# Point mutations in a minibinder against a Gallaecimonas phosphatase-like protein

The target was a Gallaecimonas protein annotated as a beta-lactamase hydrolase-like protein containing a phosphatase-like domain. The sequence used may represent a single domain.

Target sequence: MSLPVSACHQFSDTLYCAGQPSAAELAACRDQGVKTVINLTLSKEQPFDEAAEAKALGLGYHHLPIAGPLDMNPANCQALKALLAEAQGPVLLHCGTANRAGGMLAALAYHCDGQPLDQALALGRKGGLTQLEGAVRQCLCGGE

Starting minibinder, 93 residues: NPNMIVSRRTRKRIVKKLEAILEATKDKPEGPFMDLRALIRAYIFSIKQGKKTGAQVRGLIENLISNVRTFFGKFEKEKREILAVLEEILKLL

The site on the target combined helical residues, including Glu45, Leu70, Asn99, Arg100, Leu132, Gly134, Ala135 and Gln138, with loop residues such as Thr97, Thr130 and Gln131. All structures and changes in binding described here were computed, not measured. Each mutant was compared with the parent sequence, meaning the best design at that point.

## Arg41Glu

Binder Arg41, in helix 2, had no assignable contacts because the starting design could not be placed reliably on the target. With glutamate there, predicted affinity fell. The mutant's placement was also uncertain, leaving no structural explanation, and arginine stayed.

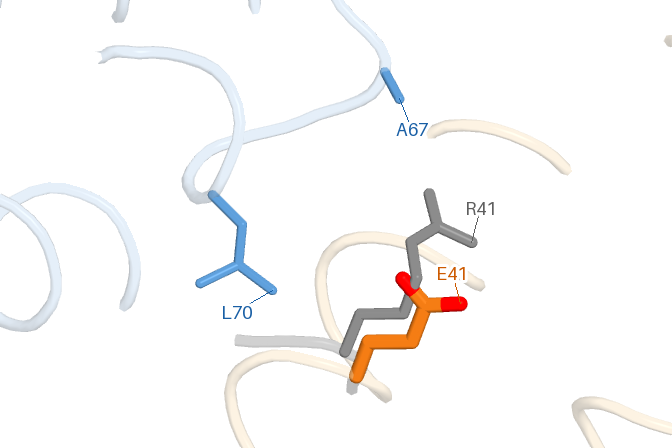
Arg41Glu, with the old side chain in gray, the new one in orange, and target Ala67 and Leu70 in blue. The close-ups each come from a single predicted structure, whose polar contacts are dashed; the text goes by what most predictions agree on, which may be fewer bonds.

## Met34Asp

Binder Met34, also in helix 2 and without defined contacts, became aspartate. The mutant was predicted to bind far better and became the parent sequence. Asp34 lay near target Glu45, a like charge that did not explain the gain, although attraction to nearby target Arg100 may have contributed.

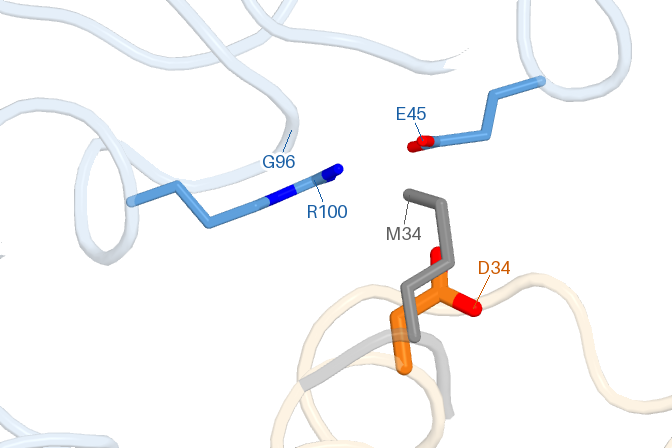
Met34Asp with target Glu45, Gly96 and Arg100.

## Leu60Tyr

Tyrosine replaced Leu60 of binder helix 3, which had rested against target Gln138. The modelled interaction got much weaker, so leucine was retained. No dependable binding geometry remained, perhaps because the larger side chain did not fit.

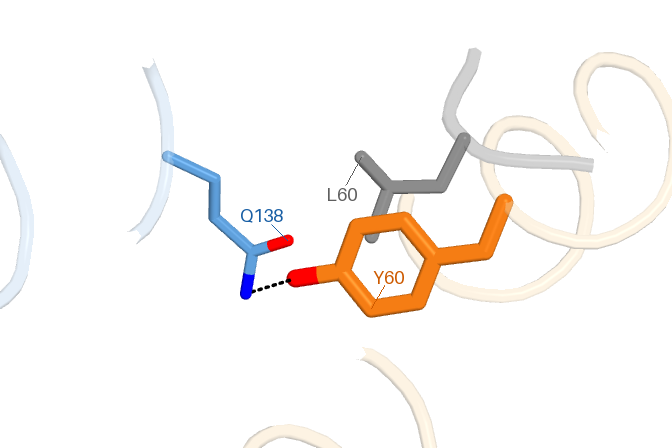
Leu60Tyr with target Gln138.

## Ser46Leu

Ser46, in binder helix 2, hydrogen-bonded to target Gln138. Changing it to leucine raised predicted affinity sharply, and the mutation was carried forward.

Leu46 packed against the same glutamine. Binder Ala42 traded target Ala135 for Leu70, and binder Tyr43 gained a hydrogen bond to the Ala135 backbone. Binder Leu39 lost its packing with target Gly134, and binder Lys52 its hydrogen bond to Gln138. Leucine probably covered the glutamine's methylene groups better than serine could, and may have reseated the helix.

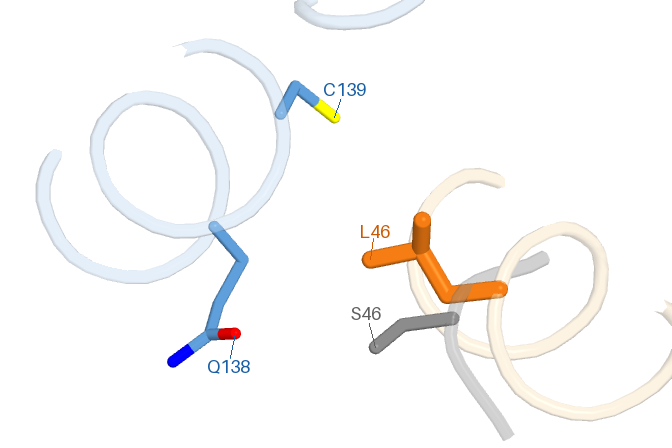
Ser46Leu with target Gln138 and Cys139.

## Asp35Thr

Binder Asp35, in helix 2, hydrogen-bonded to target Thr97 and Asn99 and packed against both, as well as Gln131 and Leu132. Threonine here was predicted to impair binding severely and was rejected. The complex became poorly defined, suggesting that a hydroxyl could not replace the carboxylate as an anchor.

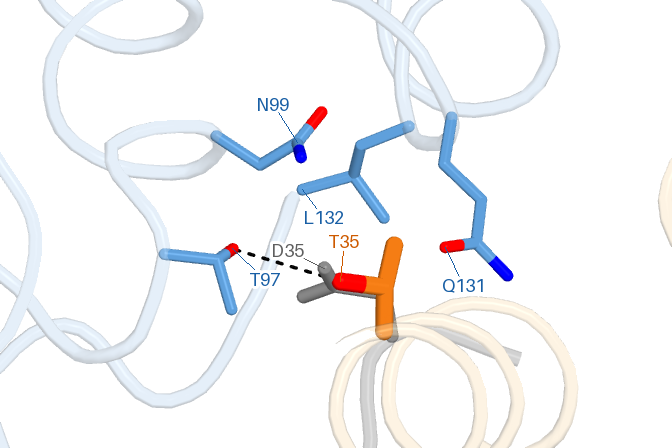
Asp35Thr with target Thr97, Asn99, Gln131 and Leu132.

## Leu46Glu

Binder Leu46, lying against target Gln138, was changed to glutamate. Predicted affinity fell steeply, and leucine stayed. The mutant had no reliable placement. Together with the serine result, this suggested that nonpolar packing mattered more here than the ability to hydrogen-bond.

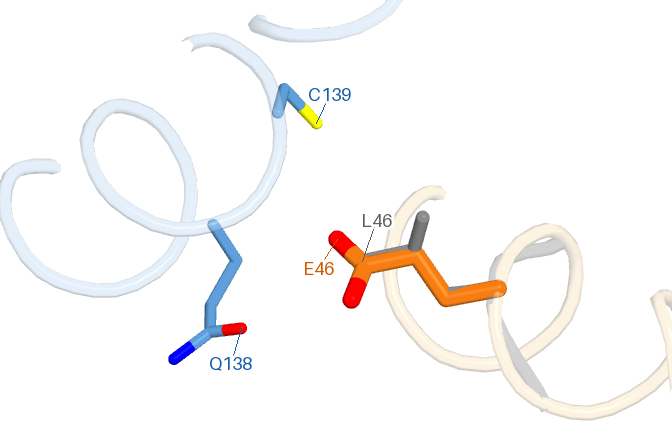
Leu46Glu laid onto the parent's pose, with target Gln138 and Cys139.

## Tyr43Ser

Tyr43, in binder helix 2, hydrogen-bonded to the backbone of target Gly134 and Ala135 and lay against them and Gln138. The serine mutant was predicted to bind far worse and was dropped. It found no settled position, probably because serine could neither reach that backbone nor cover the same surface.

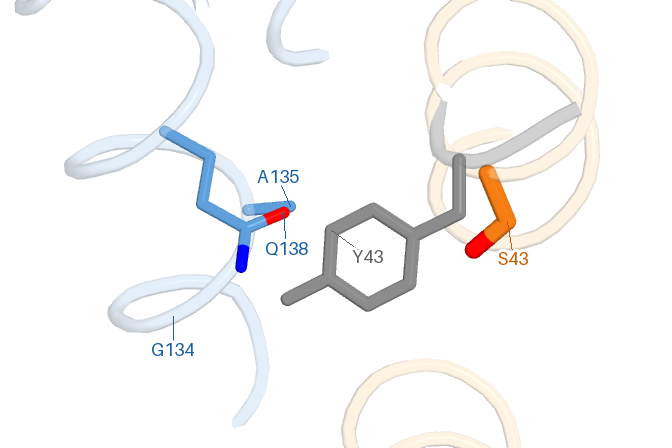
Tyr43Ser with target Gly134, Ala135 and Gln138.

## Leu36Thr

Binder Leu36, in helix 2, only grazed target Gln131. With threonine in its place, the modelled interaction got much weaker, and leucine was kept. Thr36 formed a hydrogen bond to Gln131, so the contacts did not account for the loss. A polar, beta-branched residue may have destabilized the helix.

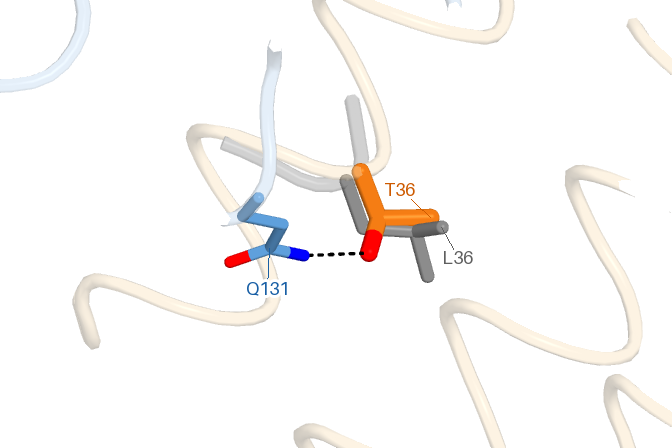
Leu36Thr with target Gln131.

## Phe72Leu

Phe72, a binder loop residue in marginal contact with target Gln131, became leucine. Predicted affinity was essentially unchanged, and the parent sequence stood. Leucine brushed the same glutamine, implying that the ring added little at the interface.

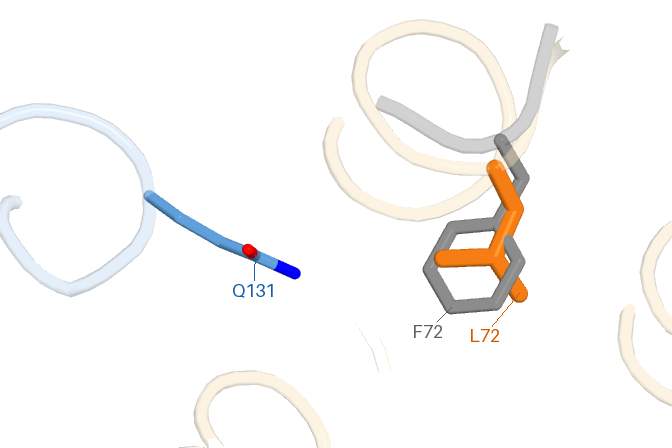
Phe72Leu with target Gln131.

## Phe71Leu

Phe71, in binder helix 3, packed against target Thr130 and Gln131. Substituting leucine was predicted to impair binding greatly, so phenylalanine remained.

Leu71 made no lasting target contact. Binder Pro32 lost its backbone hydrogen bond to Gln131, and binder Asp35 its packing with target Gln131 and Leu132, although binder Lys52 regained its bond to target Gln138. The ring's reach probably helped seat this end of the interface.

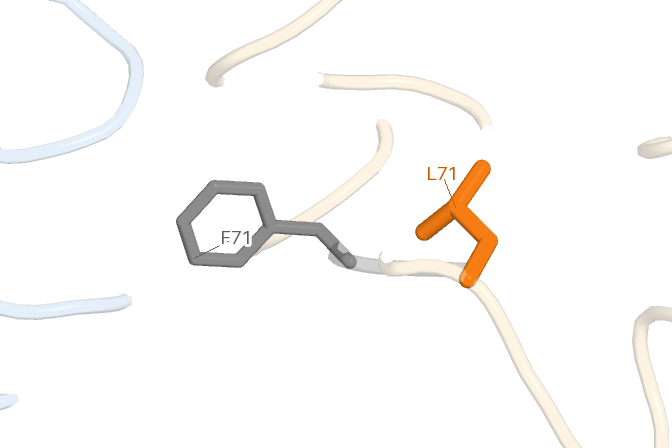
Phe71Leu, with the parent binder laid onto the mutant's pose.

## Asn63Ser

Binder Asn63, in helix 3, lightly touched target Gly134. The serine mutant was predicted to bind about as well and was not adopted. Ser63 had no persistent target contact, and binder Tyr43 lost its hydrogen bonds to the backbone of target Gly134 and Ala135. Those bonds may therefore have mattered less than the tyrosine's packing.

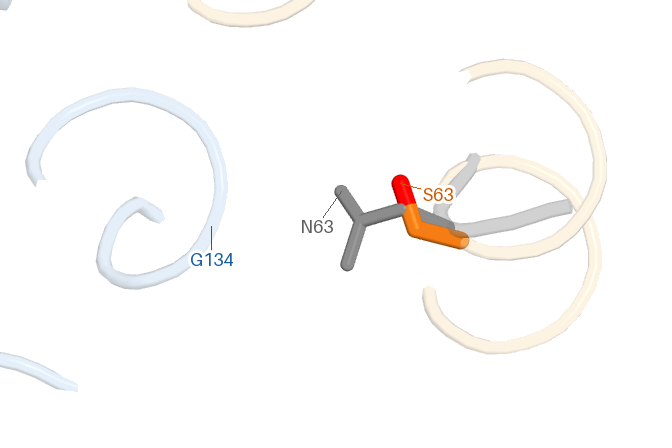
Asn63Ser with target Gly134.

## Leu60Arg

Arginine took the place of binder Leu60, which had packed against target Gln138. A large fall in predicted affinity followed, and the mutation was discarded. As with tyrosine, the binder could not be placed with confidence, consistent with a need for a compact, nonpolar side chain.

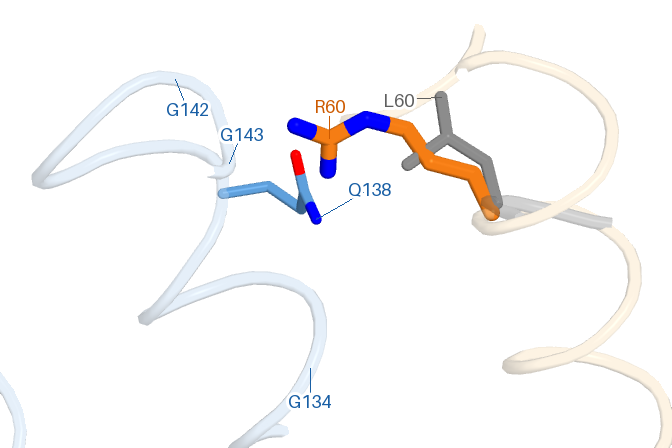
Leu60Arg laid onto the parent's pose, with target Gly134, Gln138, Gly142 and Gly143.

## Asn63Phe

Binder Asn63, just within reach of target Gly134, was changed to phenylalanine. The modelled interaction became far weaker, and asparagine stayed. Phe63 packed against Gly134, while binder Tyr43 lost its hydrogen bonds to the target backbone. Serine had removed those bonds without a clear penalty, so crowding by the ring was the likelier cause.

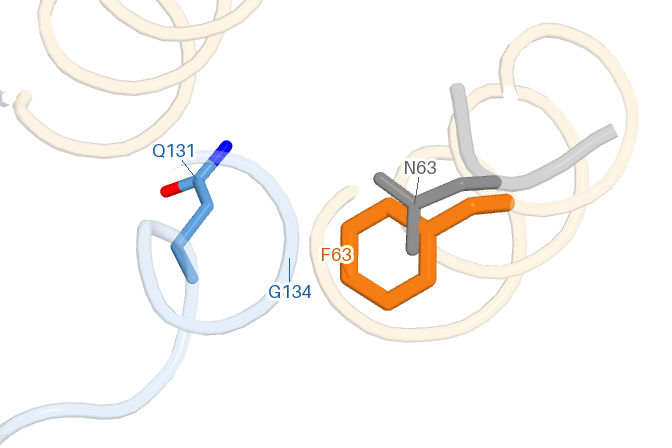
Asn63Phe with target Gln131 and Gly134.

## Asp35Trp

Tryptophan replaced binder Asp35, the hydrogen-bonding partner of target Thr97 and Asn99. This mutant was predicted to bind much worse and was set aside.

Trp35 packed against target Gln131 and Leu132 but no longer engaged Thr97 or Asn99. Binder Ala42 shifted from target Leu70 to Pro69, and binder Pro32 and Tyr43 lost hydrogen bonds to target Gln131 and Gly134, respectively. As with threonine, the missing carboxylate probably explained the loss.

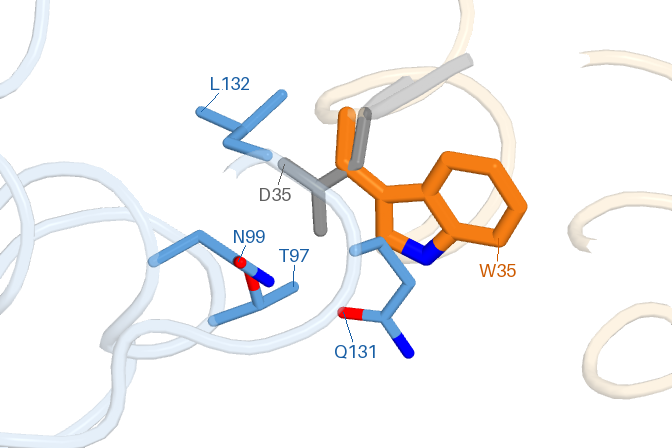
Asp35Trp with target Thr97, Asn99, Gln131 and Leu132.

## Tyr43Leu

Binder Tyr43, which covered target Gly134, Ala135 and Gln138, became leucine. Predicted affinity fell sharply, and tyrosine was retained. Leu43 held no consistent contact with the target. Since serine had also fared poorly, the position seemed to need the reach and flat face of the ring.

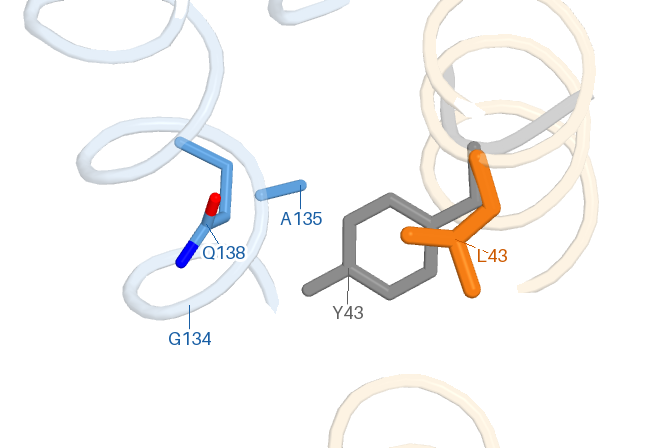
Tyr43Leu with target Gly134, Ala135 and Gln138.

## Lys52Ser

Lys52, in a binder loop, skimmed target Gln138 and Gly142. Shortening it to serine made the modelled interaction much weaker, so lysine stayed. Ser52 had no stable target contact, binder Asp35 lost its packing with target Asn99, and binder Tyr43 lost its bond to the target Gly134 backbone. Lysine's length or charge may have helped orient the binder, but its light contacts hardly explained so large an effect.

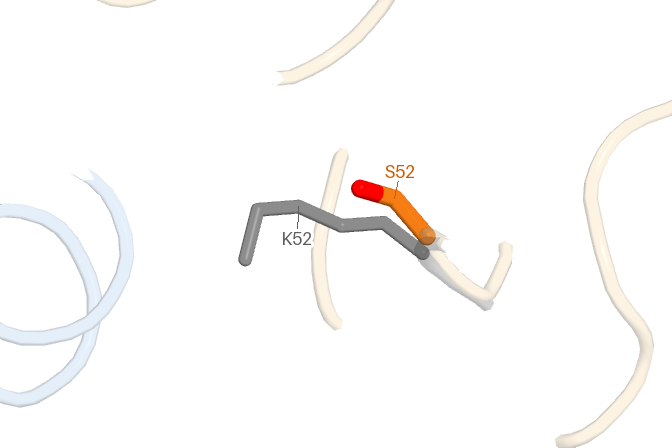
Lys52Ser, with the parent binder laid onto the mutant's pose.

## Leu39Ser

Leu39, in binder helix 2, packed against target Ala135. Serine here was predicted to improve binding, and the mutation was kept. Ser39 only brushed target Gln131, Leu132 and Ala135. The backbone of binder Leu36 gained a hydrogen bond to Gln131, while binder Asn67 lost one to that residue. The smaller side chain may have let the glutamine approach helix 2.

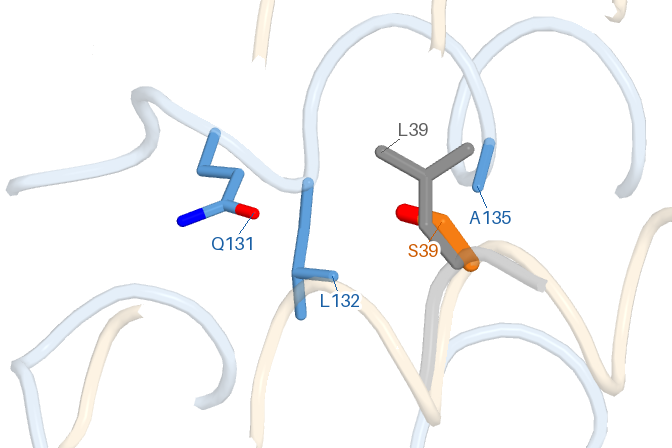
Leu39Ser with target Gln131, Leu132 and Ala135.

## Met34Asp, Leu39Ser and Ser46Leu together

The best design carried these three mutations and was predicted to bind far better than the starting sequence.

Final sequence: NPNMIVSRRTRKRIVKKLEAILEATKDKPEGPFDDLRASIRAYIFLIKQGKKTGAQVRGLIENLISNVRTFFGKFEKEKREILAVLEEILKLL

Its interface was modelled with confidence. Binder Asp34 formed a salt bridge with target Arg100 while remaining near target Glu45, and binder Ala42 and Phe45 packed against target Leu70. Target Gln131 hydrogen-bonded to the backbone of binder Pro32 and Leu36, and through its own backbone to binder Asn67.

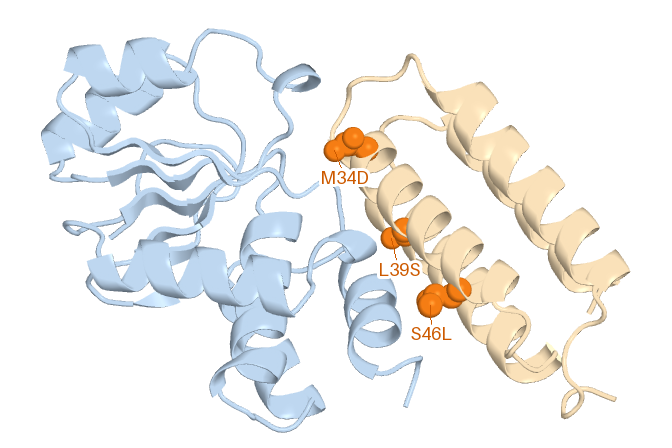
The whole final complex, with the target in pale blue, the binder in pale orange, and side chains that differ from the start as orange spheres.

## What this target wants from a binder

The predictions favored an interface carried by binder helices 2 and 3. At one end, they favored Asp35 bonding to target Thr97 and Asn99, Asp34 near target Arg100, and the Phe71 ring against target Thr130 and Gln131. At the other, they favored surrounding target Gln138 with the aromatic Tyr43 and the nonpolar Leu46 and Leu60. Between these patches, a small serine was preferred to leucine at binder position 39.

Binder position 63 tolerated serine, and position 72 tolerated leucine. Light contact did not guarantee tolerance, however, since the predictions strongly favored binder Leu36 over threonine and Lys52 over serine. They also argued against removing the carboxylate at binder position 35, losing the rings at 43 or 71, placing a polar residue at 46, or adding bulk at 60 or 63.